Mutational analysis of a minibinder against a putative oxidoreductase

The target is a putative oxidoreductase from Enterobacteriaceae.

Target sequence: MPYVESLPALASTCDAIFVHSSTATHYEVVSELLNAGVHVCVDKPLAENLRDAERLVALAARKNLTLMVGFNRRFAPLYRDLKAQLGAGRFCPYG

Starting binder sequence: PSPEEQLNMLNFLRLIIKILKKHRPKISRGLFERVRRFVADAARINPDVARALREFEEVYRNQ

This is the structural model for those sequences.
Amino acid sequence: MPYVESLPALASTCDAIFVHSSTATHYEVVSELLNAGVHVCVDKPLAENLRDAERLVALAARKNLTLMVGFNRRFAPLYRDLKAQLGAGRFCPYG
Amino acid sequence: PSPEEQLNMLNFLRLIIKILKKHRPKISRGLFERVRRFVADAARINPDVARALREFEEVYRNQ
């Protein structure tokens, strides 16, 4: 398995990043991605505490970016087909 | 669908719309219909989802 690209590199090539890393990493990862101008979908919970979650929501709103919390298996088949038709670099996984 | 699922479907539609408007890819009728069906129940009960679905339909029609 090749190494995963760095967050800056991934953010530069993708429209949306699907974050599957541990909750402890969410605030730093999600904030870095939003600041880089990419849309984010992140596994629940969004952050370890309410204050951090509120900061991330406010950041996404300020940058006019989508922040989606919770992406369940129901989305997976549709997500796969969307990736195929929308083109390379539209949806990318992290974690 | 639960309120959480409704919000997720709304955000999903909004994300798709932004990508379609930015890059102008063409999507098949089959994929378009699958997205519509996927969010249909939520659109029936949530006005924000219904509005986003109508926007998705308009973007598809104009591709």
């Amino acid at each position: 398995m090749p190494y995963v690209e760095s967050l800056p590199a991934l953010a530069s090539t993708c429209d949306a990043i699907f974050v599957h890393s541990s909750t402890a990493t969410h605030y730093e990862v999600v904030s870095e991605l939003l600041n880089a101008g990419v849309h984010v979908c992140v596994d629940k919970p969004l952050a370890e505490n309410l204050r951090d979650a509120e900061r991330l929501v406010a950041l996404a709103a300020r940058k006019n970016l989508t922040l989606m919390v919770g992406f369940n298996r129901r989305f997976a088949p549709l997500y796969r087909d969307l990736k195929a038709q929308l083109g390379a670099g539209r949806f990318c996984p992290y974690g | 669908p639960s309120p959480e699922e409704q919000l997720n479907m709304l955000n999903f539609l909004r994300l798709i719309i932004k990508i379609l408007k930015k890059h102008r890819p063409k999507i098949s009728r089959g994929l378009f219909e699958r997205v519509r069906r996927f969010v249909a129940d939520a659109a029936r009960i949530n006005p924000d989802v219904a509005r986003a679905l109508r926007e998705f339909e308009e973007v598809y029609r104009n591709q």

All structures and outcomes here are computed predictions, and none has been tested by experiment.

1. Mutating Phe38 to Leu in binder helix 2 is predicted to be neutral relative to the starting design, which serves as the reference until a variant surpasses it. Phenylalanine lies against target Arg74, Phe75 and Leu78, whereas leucine reaches only Phe75. Binder Met9 and Leu31 now meet target Phe75 and Leu78, respectively, which may compensate.

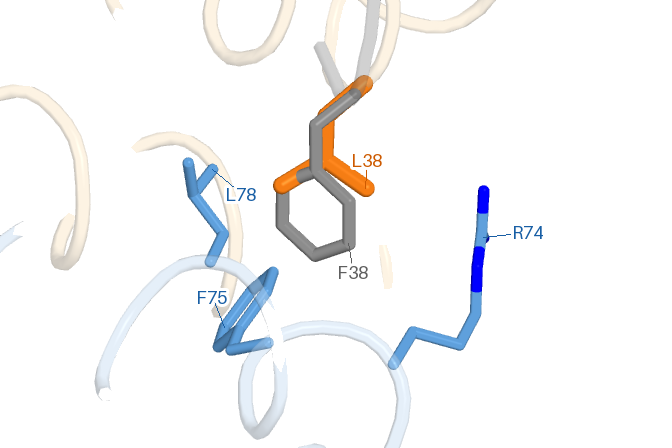
Phe38 to Leu, with the old side chain in gray, the new one in orange, and target Arg74, Phe75 and Leu78 in blue. In every panel, a dashed line is a polar contact in that particular model; the discussion ignores those that don't recur across predictions.

2. Changing Ile19 to Gln in binder helix 1 gives a predicted loss. Glutamine keeps isoleucine's contacts with target Asp15 and Phe91 but gives up Leu86 and Arg90. A polar amide is probably a poorer partner for leucine and the aliphatic stem of arginine.

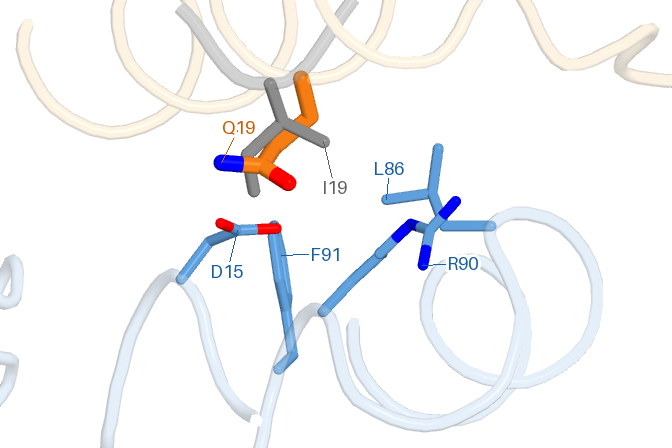
Ile19 to Gln, with target Asp15, Leu86, Arg90 and Phe91.

3. Glu5 to Ser, in binder helix 1, leaves predicted affinity about the same. The salt bridge to target Arg74 dwindles to a glancing contact, while binder Asn11 gains packing against target Thr66. This ion pair appears dispensable.

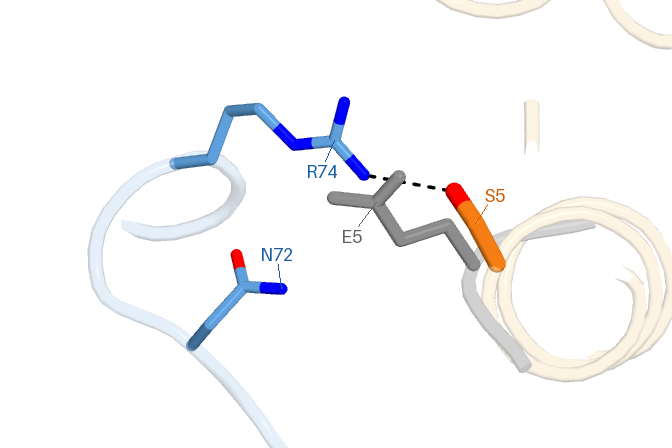
Glu5 to Ser, with target Asn72 and Arg74.

4. Ile16 to Glu, in binder helix 1, is disfavored by the calculation. Both side chains contact target Leu82, but placing a carboxylate against leucine probably carries a desolvation cost. Binder Ile19 also loses target Leu86 and Arg90, although binder Phe12 gains target Tyr79.

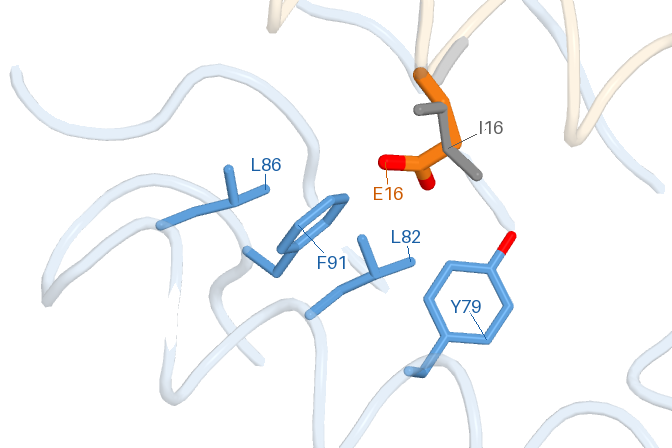
Ile16 to Glu, with target Tyr79, Leu82, Leu86 and Phe91.

5. Mutating Ile19 to Trp in binder helix 1 produces a large predicted loss. The binder can no longer be placed reliably, so there are no new contacts to interpret. The indole may be too bulky for the space beside target Leu86 and Phe91. Together with the glutamine variant, this suggests a need for both moderate size and nonpolar character.

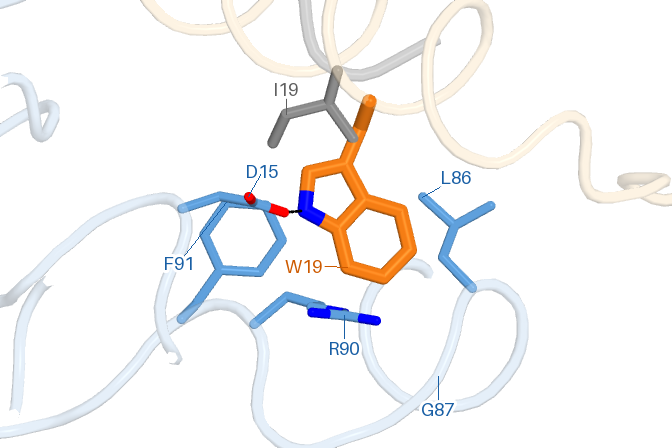
Ile19 to Trp, with target Asp15, Leu86, Arg90 and Phe91.

6. Asn8 to Met, in binder helix 1, is predicted to be neutral. Methionine preserves the packing against target Met68 and Phe75 but lacks asparagine's hydrogen bond to the backbone of target Gly70. That bond seems to offer little net advantage over a nonpolar side chain.

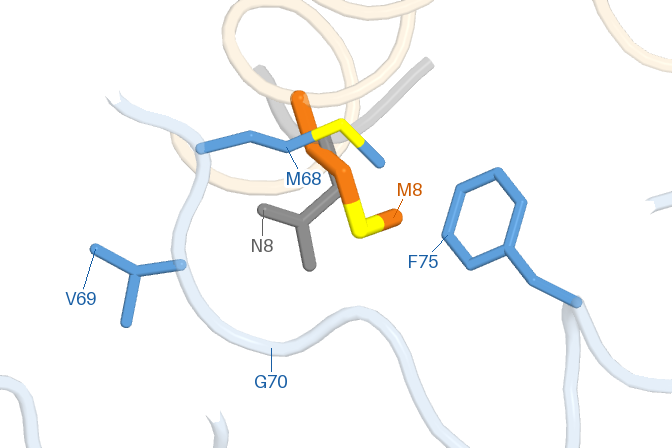
Asn8 to Met, with target Met68, Gly70 and Phe75.

7. With His23 to Lys, at the end of binder helix 1, predicted affinity decreases. Histidine hydrogen-bonds to target Asp15 and rests against both it and Arg90. Lysine makes no lasting contact, and binder Ile19 also loses target Arg90. A flexible cation is apparently no substitute for the compact ring, even near an aspartate.

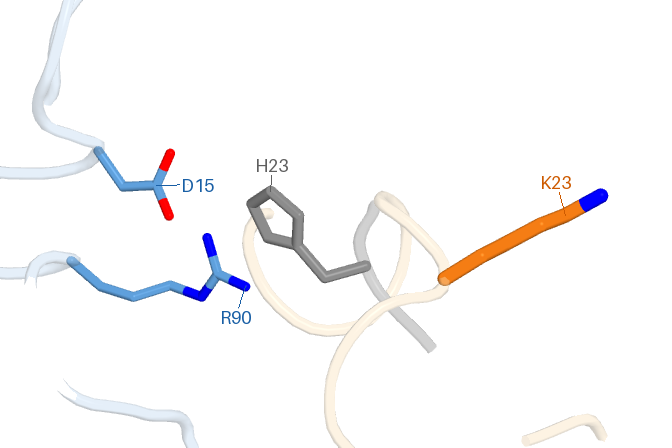
His23 to Lys, with target Asp15 and Arg90.

8. Ile16 to Arg, in binder helix 1, is strongly disfavored by the calculation. Isoleucine sits against target Leu82, whereas the variant has no dependable modelled arrangement on the target. Since charges of both signs are disfavored, the position probably requires a nonpolar side chain.

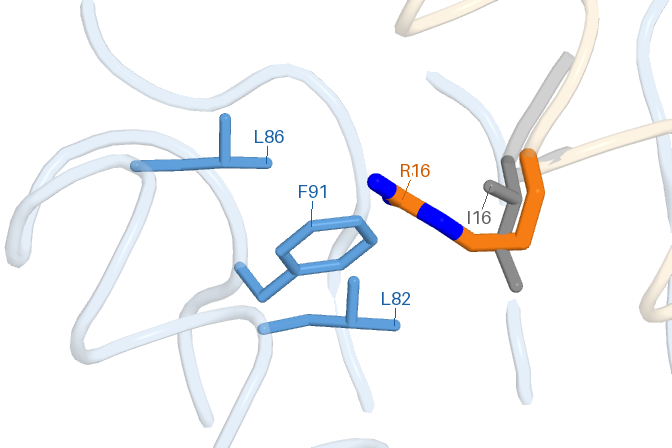
Ile16 to Arg, with target Leu82, Leu86 and Phe91.

9. Changing Ile27 to Gln in the binder loop is predicted to be deleterious. Isoleucine only grazes target Gln85 and Leu86, and glutamine brushes Gln85 alone. However, binder Ile19 loses target Leu86 and Arg90, and the backbone of binder Ser28 loses its hydrogen bond to target Gln85. Ile27 may therefore help position its neighbors.

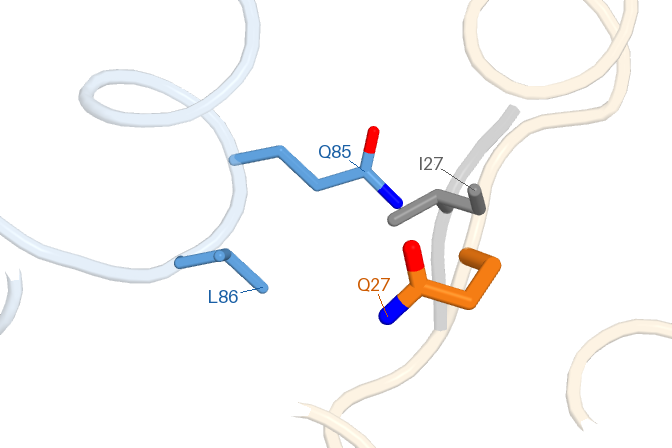
Ile27 to Gln, with target Gln85 and Leu86.

10. Met9 to Gln, in binder helix 1, brings no appreciable predicted change, and the starting design remains the reference. A marginal contact with target Phe75 disappears, and binder Asn8 stops packing against target Met68 and Phe75. These contacts seem to contribute little.

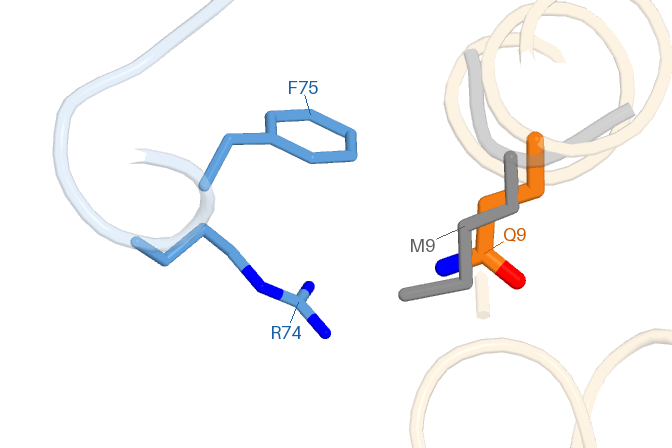
Met9 to Gln, with target Arg74 and Phe75.

11. With Arg34 to Lys, in binder helix 2, predicted affinity increases, and this variant becomes the reference. Both residues lay their aliphatic stems against target Leu78 and form a salt bridge with target Asp81. The contacts are unchanged and do not explain the preference.

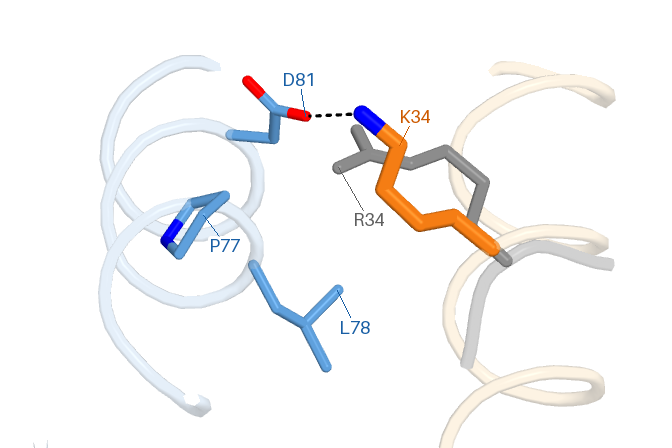
Arg34 to Lys, with target Pro77, Leu78 and Asp81.

12. Mutating Val35 to Ile in binder helix 2 gives a predicted gain, and Ile35 joins Lys34 in the reference. The longer side chain trades target Leu78 for Leu82. Binder Phe12, Ile16 and Leu20 gain contacts with target Tyr79, Phe91 and Leu86, respectively. Meanwhile, binder Asn8 and Phe12 lose target Met68, and Asn8 loses its hydrogen bond to target Gly70. The new hydrophobic packing plausibly outweighs these losses.

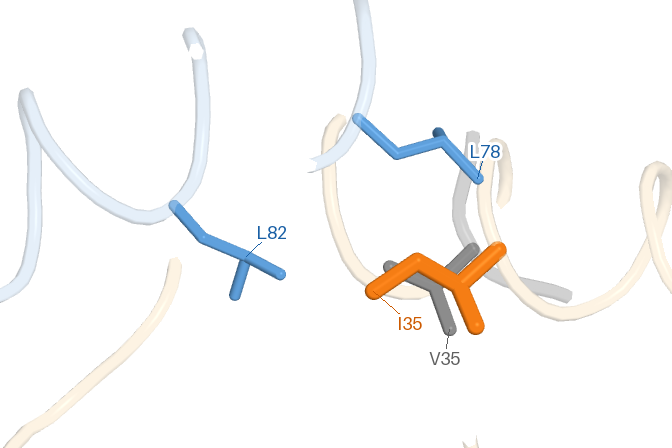
Val35 to Ile, with target Leu78 and Leu82.

13. With Ile27 to Ser, in the binder loop, predicted affinity is much lower. In the current reference, isoleucine rests against target Leu86. Serine has no persistent target contact, and the backbone hydrogen bond between binder Ser28 and target Gln85 is again lost. Both polar replacements suggest that a hydrophobic side chain braces this loop.

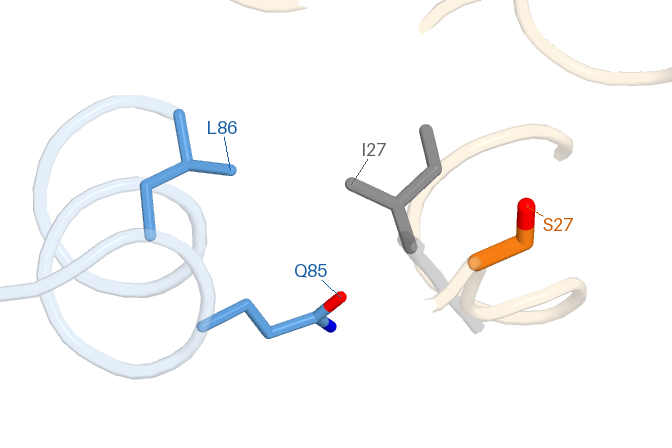
Ile27 to Ser, with target Gln85 and Leu86.

14. His23 to Ile, in binder helix 1, is predicted to be deleterious. Isoleucine keeps contact with target Arg90 and adds Leu86, but forfeits the hydrogen bond and packing with target Asp15. Lysine also loses Asp15, so engaging this aspartate is probably what histidine contributes.

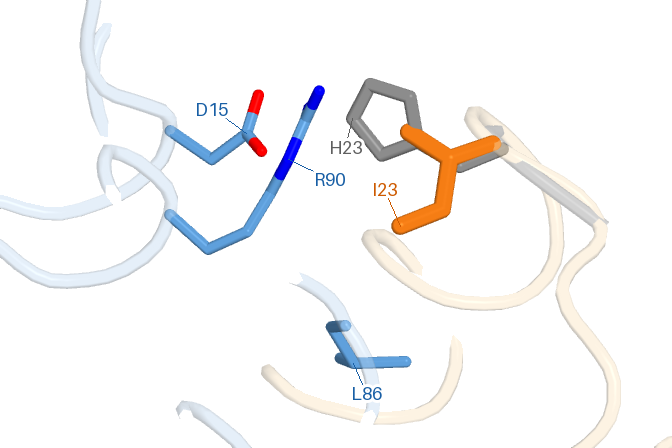
His23 to Ile, with target Asp15, Leu86 and Arg90.

15. Changing Lys18 to Arg in binder helix 1 results in a predicted loss. Arginine retains the packing with target His39 and the hydrogen bond to the target Asn64 backbone, and adds further bonding and packing with Asn64. Binder Asn8 regains target Met68 and Gly70, and binder Asn11 meets target Thr66. Yet binder Phe12, Ile16 and Leu20 lose the hydrophobic contacts acquired in variant 12, which may matter more than these additions.

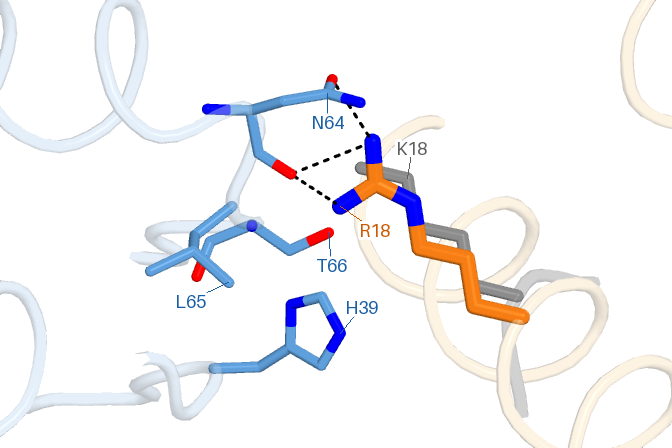
Lys18 to Arg, with target His39, Asn64 and Thr66.

16. Arg14 to Gln in binder helix 1, combined with Pro25 to Leu and Ser28 to Thr in the loop, is favored by the calculation, and all three enter the reference. Gln14 brushes target Thr66, whereas arginine has no stable partner. Leu25, like proline, lies against target Leu86. Thr28 keeps serine's backbone and side-chain hydrogen bonds to target Gln85 and adds packing against it, perhaps through its methyl group. No variant separates these mutations, so none can be credited individually.

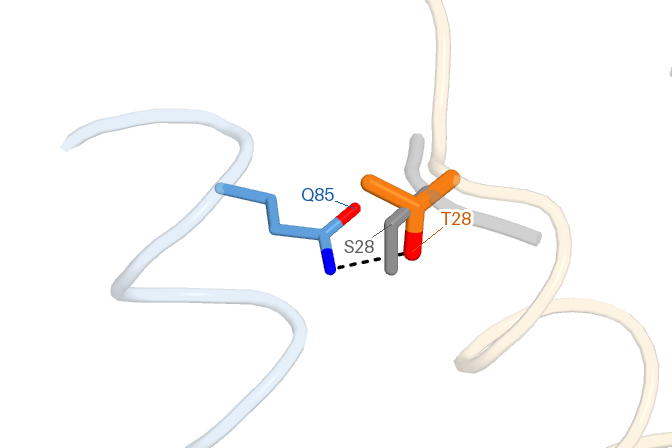
Ser28 to Thr, with target Gln85.

The best design of the series is variant 16, which carries Arg14 to Gln, Pro25 to Leu, Ser28 to Thr, Arg34 to Lys and Val35 to Ile. Its predicted affinity is much higher than that of the starting design, and its interface is modelled with confidence.

Final binder sequence: PSPEEQLNMLNFLQLIIKILKKHRLKITRGLFEKIRRFVADAARINPDVARALREFEEVYRNQ

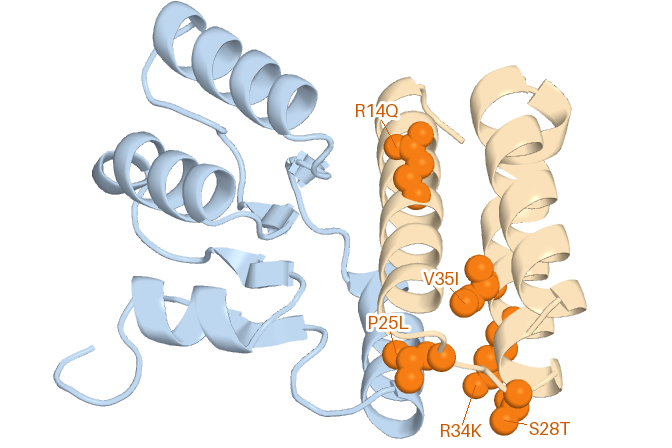
The final complex, with the target in pale blue, the binder in pale orange, and side chains that differ from the start as orange spheres.

For this target, the predictions favor a hydrophobic binder face covering target Phe75, Leu78, Tyr79, Leu82, Leu86 and Phe91. Binder positions 16, 19 and 27 are the most sensitive, each preferring isoleucine to the replacements tried, and position 35 prefers isoleucine to valine. Binder Phe12, Leu15, Leu20 and Leu31 also pack into the interface, although no variant tests them.

Around this face, the favored polar partners are binder His23 for target Asp15, binder Lys18 for the target Asn64 backbone, and binder Lys34 for target Asp81. The binder loop is best kept hydrogen-bonded to target Gln85, and binder Gln14, Leu25 and Thr28 are favored as a set. Binder positions 5, 8, 9 and 38 each tolerate the one substitution tried. The predictions argue against a charge at binder position 16, a polar or very bulky residue at 19, a polar residue at 27, arginine at 18, and replacements of His23 that give up target Asp15.